The target is a SnoaL-like domain-containing protein from Pseudomonadota, possibly one domain of a longer chain.

Target sequence: MSDAVTDYDHLLRSNLNRVFNERDPAKREAAIAELFVETPVMFEPTDIVQGRDAISQVAGQLLQKFGADFAFVPIATAVGHHGLARLAWQAGPRGGPVAVTGADVAEIVDGRIARLWVLLDPPT

Starting nanobody sequence: EVQLVESGGGLVQPGRSLTLSCAASGFSRVRTLVGWYRQAPGKQRELVAAILNLFILYADSVKGRFTISRDNAKNSIYLQMNSLRPEDTALYYCAAVPYGSLRDYWGQGTQVTVSS

Structure prediction before any mutation:
Amino acid sequence: MSDAVTDYDHLLRSNLNRVFNERDPAKREAAIAELFVETPVMFEPTDIVQGRDAISQVAGQLLQKFGADFAFVPIATAVGHHGLARLAWQAGPRGGPVAVTGADVAEIVDGRIARLWVLLDPPT
Amino acid sequence: EVQLVESGGGLVQPGRSLTLSCAASGFSRVRTLVGWYRQAPGKQRELVAAILNLFILYADSVKGRFTISRDNAKNSIYLQMNSLRPEDTALYYCAAVPYGSLRDYWGQGTQVTVSS
Repeated sequence: MSDAVTDYDHLLRSNLNRVFNERDPAKREAAIAELFVETPVMFEPTDIVQGRDAISQVAGQLLQKFGADFAFVPIATAVGHHGLARLAWQAGPRGGPVAVTGADVAEIVDGRIARLWVLLDPPT
Repeated sequence: EVQLVESGGGLVQPGRSLTLSCAASGFSRVRTLVGWYRQAPGKQRELVAAILNLFILYADSVKGRFTISRDNAKNSIYLQMNSLRPEDTALYYCAAVPYGSLRDYWGQGTQVTVSS
């Protein structure tokens, strides 16, 4: 019953736009509290990020490292069912060339992200 | 082993040019931002110019004035800094910063001072 109401595309796009594209820590942390469970885990290719505060710090550090124009952009509608969803994205300077592509895969519990895998596409 | 060794910093007058060089080897370039960051006193370190895969990124404050280039045969990257301003005064670092990585690699930095 509750799974039929989950809007996976809205949830994963909100994560991308309101967390990983948000440079204001206060706004980003408010979005994390809305979109993630209390004790989320994010799996990066080379690291495991535990907790809301750590996810906020990683997102902020990433945006700082890649410069003010860097952003993630969804490239398709997310697909999901039974608490698992995937959103493909690209990243690079806003309005500029694509620097990297990948996907977010998320486990959703009670309408919130519990675990998030960040998958990078192989280079072309 | 990772090597990131900067050179070319110095004291220059406003409006002049300077070229920074970095001998940069020993790391994977896959999804790795390679280039230049700077840190002025009392400020956070910021991206100046870098190469990510095939793309070049510039800070807004340096677009049109700075040019990054790479010579793969020499394992070197260069930052041509034209029309220098006092605001460009900073410690400039050569860096290799993998996307989503546990580890960033940084050189020791080379000072650029733009003053009359």

The target's site combines helix residues (Leu62, Lys65, Phe66), strand residues (Asp47, Phe70, Ala99, Val100, Leu120) and loop residues (Thr46, Asp69, Asp121, Pro123). Numbering runs sequentially along each chain, without an antibody scheme. All structures and effects are computed rather than measured, each effect coming from a comparison of predicted interfaces. Each design modifies the incumbent, the best sequence so far.

## Design 1: F55A

With F55A in CDR2, predicted affinity increases greatly, and this design becomes the incumbent. The phenylalanine lies against target Pro97, Val98 and Ala99, whereas alanine meets Pro93 and Ala99. Binder Leu52 and Leu57 also reach target Val100 and Phe70, respectively, suggesting that less bulk lets the loop settle closer.

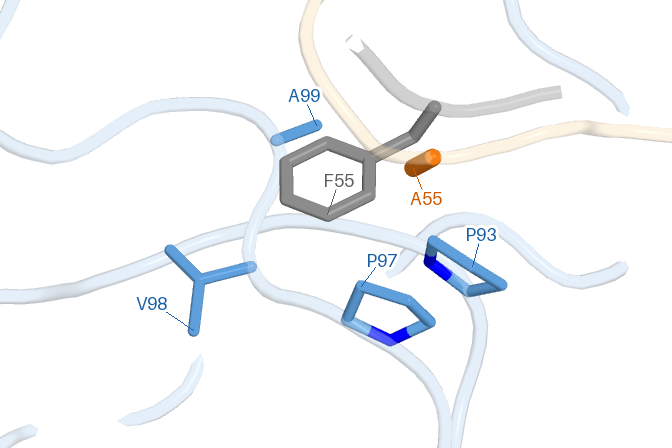
F55A beside target Pro93, Pro97, Val98 and Ala99, with the old side chain gray, the new one orange and target residues blue. In every panel, a dashed line is a polar contact in that particular model; some don't hold up in repeat predictions, and the text doesn't count them.

## Design 2: R31Y/A55G/L102T

R31Y/A55G/L102T ranks worse. Binder Tyr31 loses the arginine's packing against target Leu120 and its hydrogen bond to the Asp121 backbone, while binder Gly55 and Thr102 only graze the surface. New CDR2 contacts apparently fail to compensate, though no single edit can be blamed.

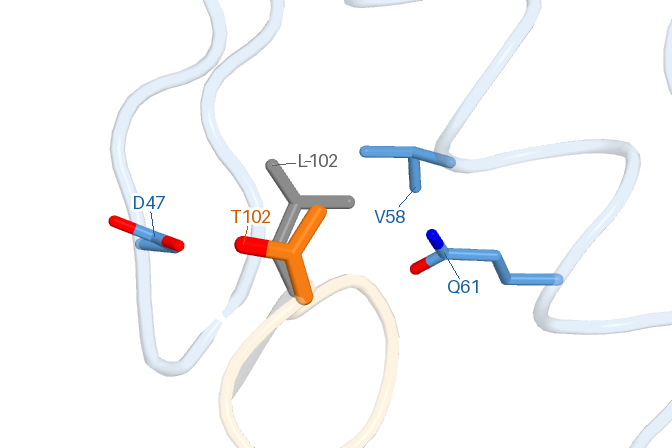
L102T near target Asp47, Val58 and Gln61, with the old binder laid onto the new pose.

## Design 3: Y99F

The predicted effect of Y99F is positive, and the edit is kept. Both CDR3 rings sit among target Leu62, Phe66, Phe70, Phe72, Trp89, Val100 and Leu120. These contacts are unchanged, so the gain plausibly comes from no longer burying a hydroxyl in a hydrophobic pocket.

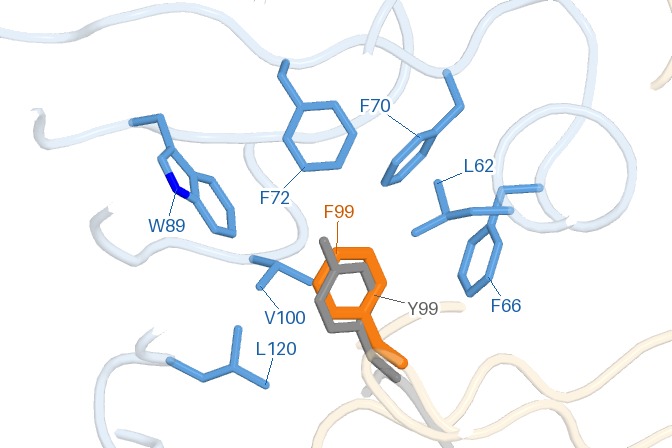
Y99F among target Leu62, Phe66, Trp89 and Leu120.

## Design 4: V30Y/L57H/F99Y

V30Y/L57H/F99Y ranks far worse. In the incumbent, Val30 rests on target Pro123 and Leu57 on target Phe70 and Pro93. The variant restores the less favored tyrosine at binder position 99, but it cannot be placed reliably, so no new contacts can explain the decline.

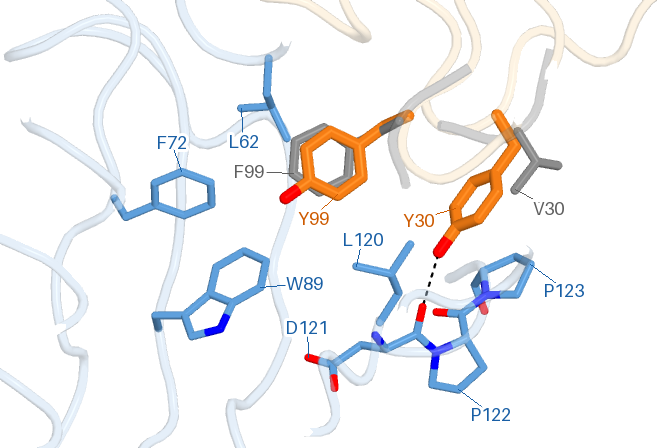
F99Y and V30Y with target Leu62, Trp89, Leu120 and Pro123.

## Design 5: L52Y

Predicted affinity decreases with L52Y. Either CDR2 side chain contacts target Phe66, Ala99 and Val100. The larger, more polar tyrosine finds no additional partner and may fit this nonpolar patch less comfortably.

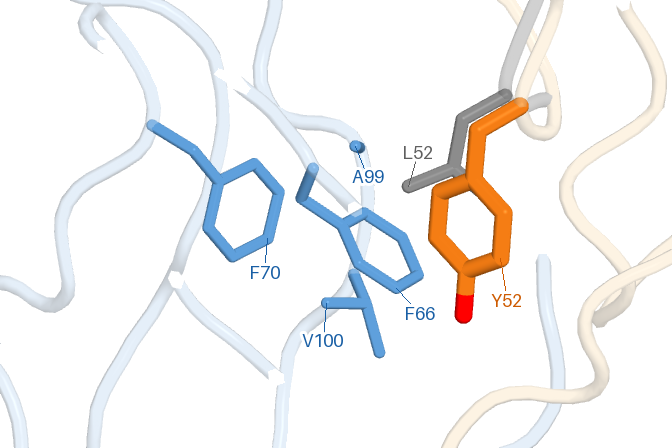
L52Y beside target Phe66, Phe70, Ala99 and Val100.

## Design 6: L102G

L102G leaves the ranking about level, and the incumbent stays. Leucine's packing against target Asp47 and Val58 disappears, as does its backbone hydrogen bond to Asp47. Neighboring binder Ser101 forms hydrogen bonds to target Thr46, which may offset the losses in CDR3.

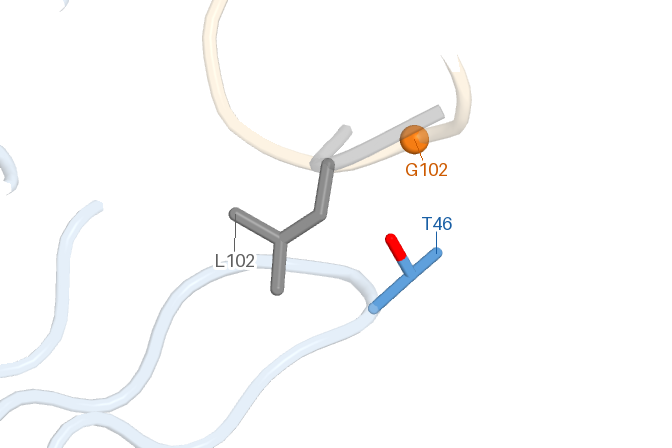
L102G near target Thr46, with the old binder laid onto the new pose.

## Design 7: L33I/L102D

The predicted effect of L33I/L102D is strongly negative. Binder Ile33 still meets target Phe66, although binder Val97 no longer does, and the new aspartate loses leucine's contacts with target Asp47 and Val58. Since glycine is tolerated there, repulsion from Asp47 is a likelier cause than lost packing, but L33I may contribute.

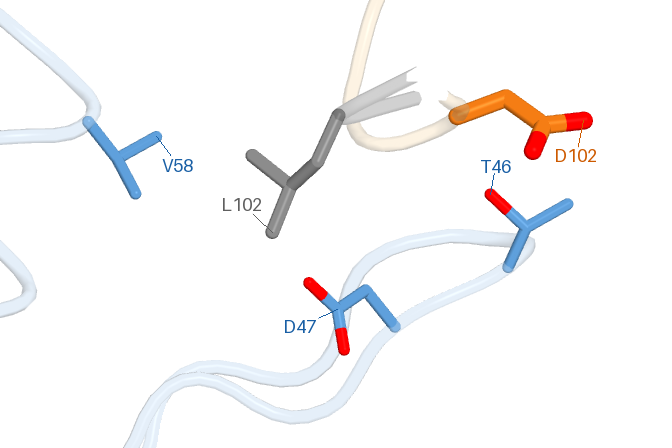
L102D near target Thr46, Asp47 and Val58.

## Design 8: N53L/I56T/L102V

N53L/I56T/L102V ranks worse. Binder Leu53 touches target Ala99 but cannot reproduce asparagine's hydrogen bond to its backbone. Binder position 56 remains marginal, and Val102 retains only packing against target Asp47. The lost CDR2 hydrogen bond is a reasonable suspect, though it is not tested alone.

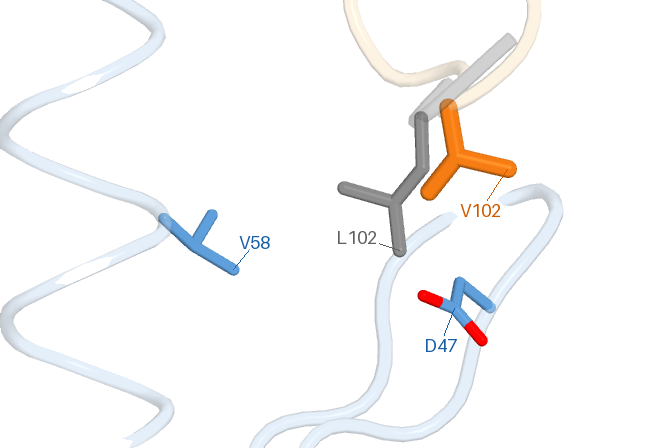
L102V beside target Asp47 and Val58.

## Design 9: L33M/L57Y/S101K

With L33M/L57Y/S101K, predicted affinity decreases sharply. Binder Met33 keeps the contact with target Phe66, and the new lysine leans on target Thr46. Binder Tyr57 lies against target Asp69 instead of Phe70 and Pro93, and this loss of nonpolar partners may explain part of the decline.

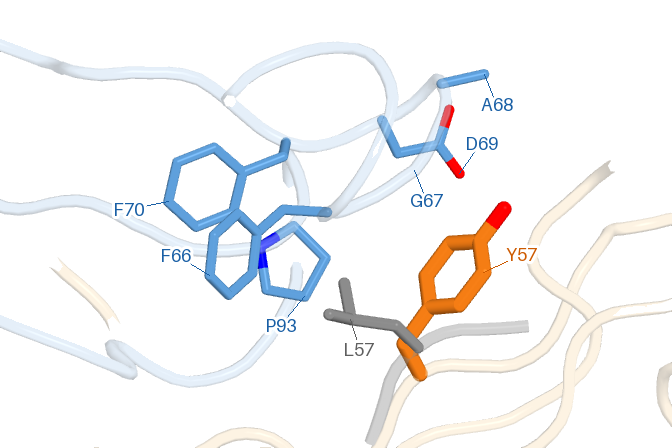
L57Y with target Asp69, Phe70 and Pro93.

## Design 10: R29P/L54G/V97I

R29P/L54G/V97I has an essentially neutral predicted effect and is not kept. Binder positions 29 and 54 have little or no target contact before or after. Isoleucine, beta-branched like valine, preserves the packing against target Lys65 and Phe66.

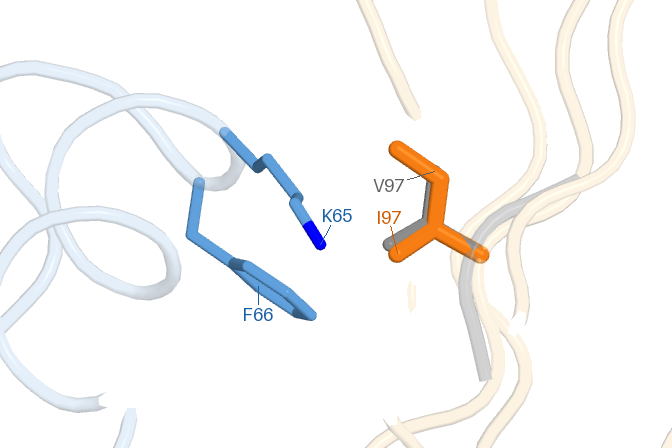
V97I beside target Lys65 and Phe66.

## Design 11: V97L

V97L ranks worse than the incumbent. Leucine at this CDR3 position retains target Lys65 but loses Phe66. Since valine and isoleucine reach both, branching near the backbone seems to suit this spot.

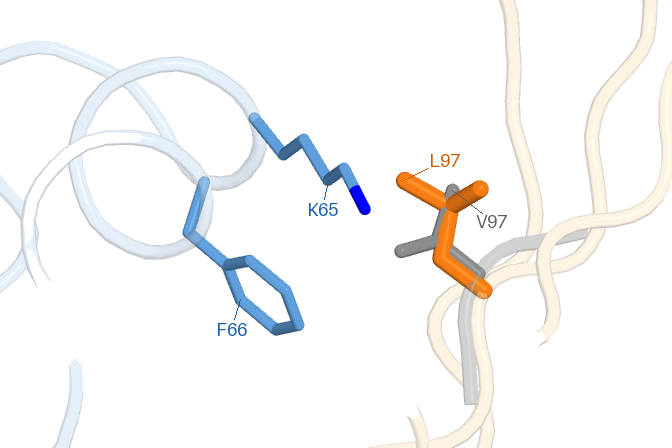
V97L beside target Lys65 and Phe66.

## Design 12: R31N/S101G

Predicted affinity increases with R31N/S101G, and both edits enter the incumbent. In CDR1, Asn31 reproduces arginine's packing against target Leu120 and its hydrogen bond to the Asp121 backbone, while binder Gly101 remains peripheral. Binder Leu52 gains target Phe70, and binder Asn53 gains target Pro123. Asparagine may do arginine's job with less flexibility to surrender.

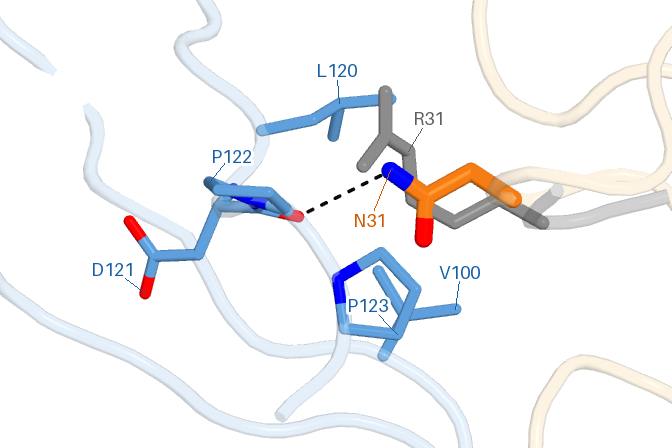
R31N near target Leu120, Asp121 and Pro123.

## Design 13: G101S

The reversal G101S ranks about the same, so glycine stays. Serine adds a hydrogen bond to target Thr46, which glycine only brushes, without evident benefit. This points to R31N as the source of the preceding gain.

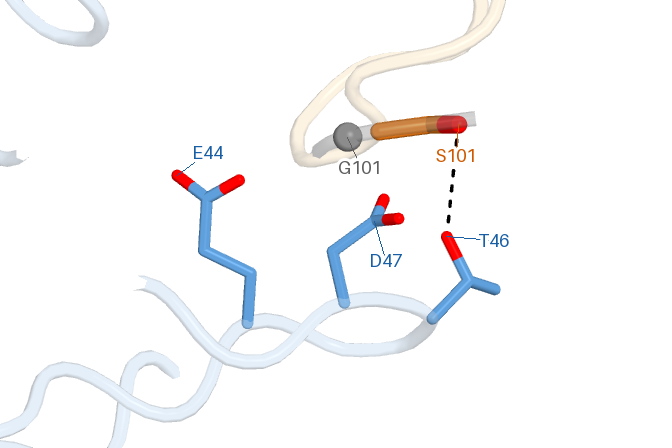
G101S near target Glu44, Thr46 and Asp47.

## Design 14: G101K/L102Y/D104Q

For G101K/L102Y/D104Q, the predicted effect is negative. Binder Lys101 forms a salt bridge with target Asp47, and the tyrosine keeps leucine's packing against target Thr46. However, binder Gln104 cannot maintain aspartate's salt bridge to target Lys65, and packing around Lys65 and Phe66 thins. The new ion pair apparently does not repay these losses.

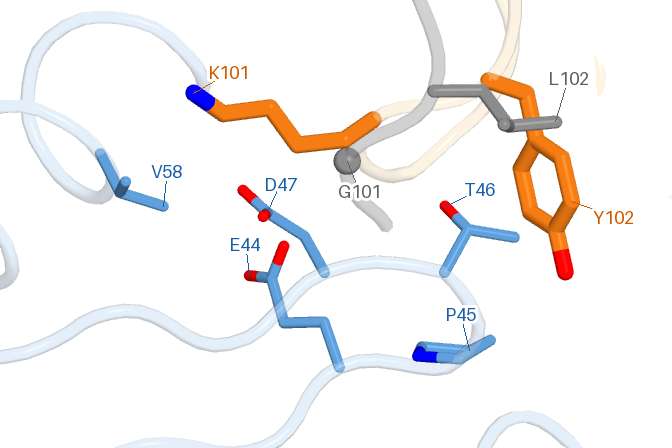
G101K and L102Y near target Glu44, Thr46 and Asp47.

## Design 15: F99W/G100K

F99W/G100K ranks worse. Tryptophan contacts the same pocket residues as phenylalanine, and lysine preserves the backbone hydrogen bond to target Thr46. Binder Asn31, however, loses target Leu120 and Asp121, suggesting that these CDR3 edits disturb the seating of CDR1.

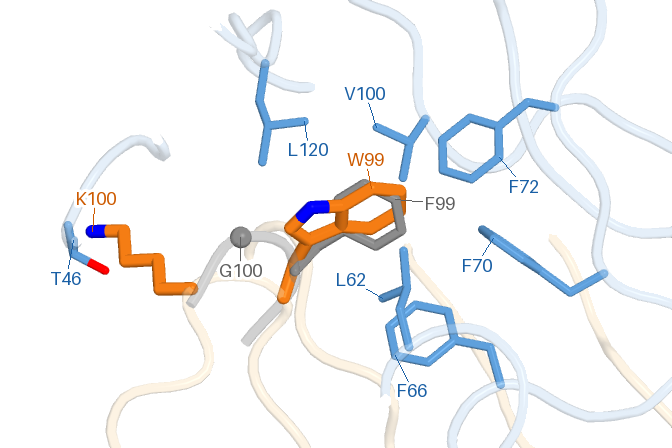
F99W and G100K with target Thr46, Leu62, Phe66 and Leu120.

## Design 16: Y58Q

Y58Q leaves predicted affinity about unchanged, and the incumbent stands. Neither side chain at this CDR2 position makes a lasting target contact, which fits the result.

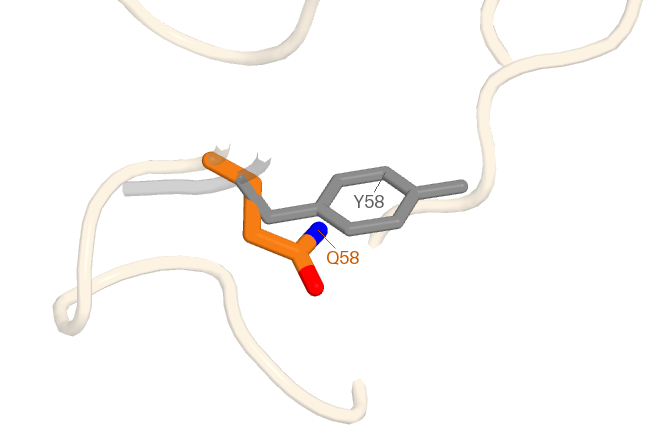
Y58Q, with no target residue close enough to be drawn.

## Design 17: L52N/F99M/G101L

L52N/F99M/G101L ranks far worse. Binder Asn52 exchanges broad hydrophobic packing for a hydrogen bond to the target's Ala99 backbone. Methionine reaches only target Phe66, Phe70 and Val100 in the pocket, and binder Asn31 changes partners. The new leucine's contacts with target Glu44, Val58 and Leu62 seem insufficient to offset the combined disruption.

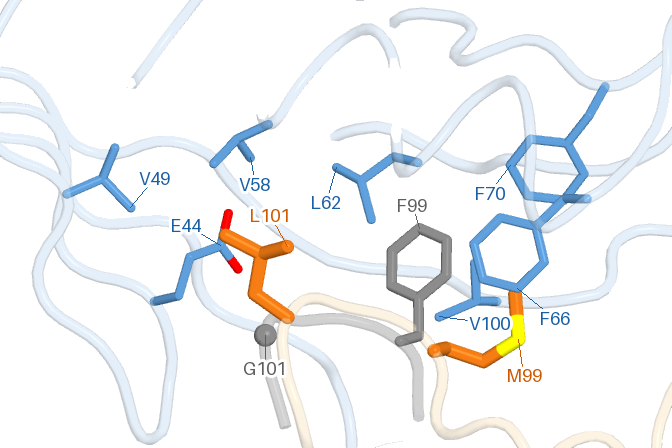
F99M and G101L with target Glu44, Val58, Leu62 and Phe66.

## Design 18: L54G/Y58Q/F99L

With L54G/Y58Q/F99L, predicted affinity increases, and all three edits are kept. Binder positions 54 and 58 stay off the interface. Binder Leu99 keeps target Leu62, Phe66, Val100 and Leu120 but gives up Phe70, Phe72 and Trp89, while binder Gly100 gains a backbone-to-backbone hydrogen bond with target Thr46. The other two edits appear earlier in neutral designs, so F99L is the likeliest contributor, perhaps by letting CDR3 sit better, although it is not isolated.

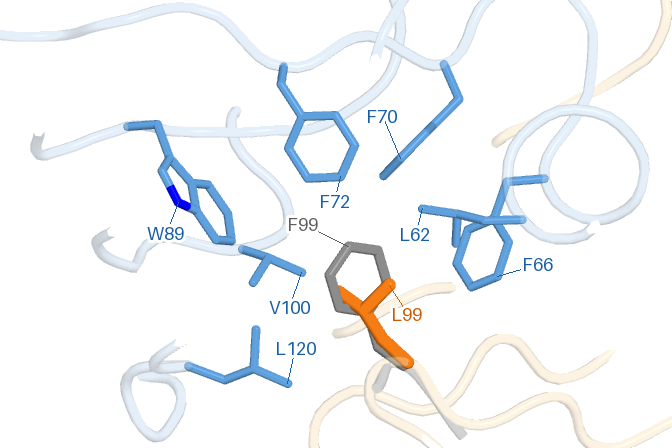
F99L among target Leu62, Phe66, Val100 and Leu120.

## Design 19: G100Y

G100Y ranks about level and is not adopted. Tyrosine adds packing against target Glu44, Pro45, Leu62, Val118 and Leu120, but the backbone-to-backbone bond with Thr46 disappears, as does binder Leu102's hydrogen bond to that residue. Gains and losses may cancel.

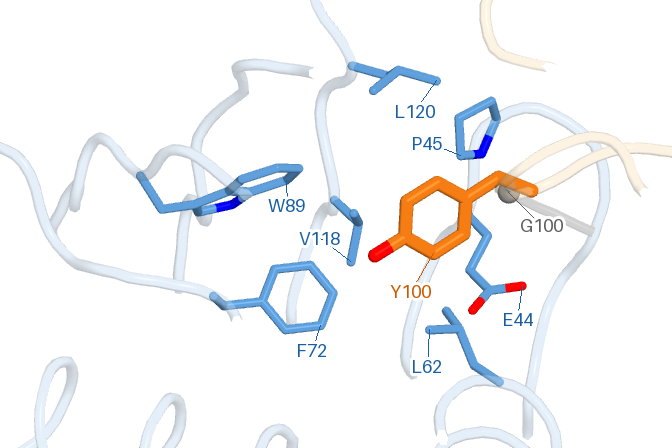
G100Y beside target Glu44, Pro45, Leu62, Val118 and Leu120.

## The resulting interface

Design 18 is the best overall. It carries R31N/L54G/F55A/Y58Q/Y99L/S101G relative to the starting nanobody and ranks far better than it.

Final sequence: EVQLVESGGGLVQPGRSLTLSCAASGFSRVNTLVGWYRQAPGKQRELVAAILNGAILQADSVKGRFTISRDNAKNSIYLQMNSLRPEDTALYYCAAVPLGGLRDYWGQGTQVTVSS

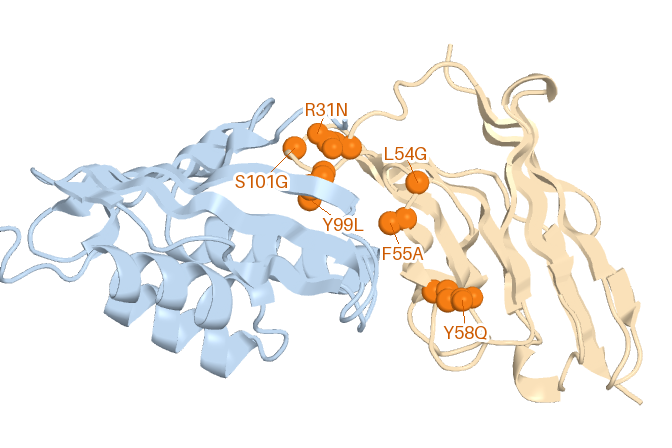
The whole final complex, with the target pale blue, the binder pale orange and side chains that differ from the start as orange spheres.

The predictions favor moderately sized hydrophobic side chains around target Phe66: binder Leu33, Leu52, a beta-branched residue at 97, and leucine or phenylalanine at 99. In CDR2, they favor alanine over phenylalanine at 55, with Leu57 covering target Phe70 and Pro93.

Polar contacts surround this core in the favored models. Binder Asn31 and Asn53 bond to the target backbone at Asp121 and Ala99, and the CDR3 backbone engages target Thr46. Binder Tyr37 and Asp104 hold target Lys65, while framework Lys63 pairs with target Asp69. Binder positions 29, 54 and 58 appear tolerant.

The predictions disfavor tyrosine at binder positions 52 and 99 and leucine at 97. Less certainly, because the evidence comes from combined edits, they argue against an acid at 102, tryptophan at 99, polar rings at 57 and giving up Asn53 or Asp104. Overall, they favor a compact fit that preserves backbone hydrogen bonds over bulk that merely adds contacts.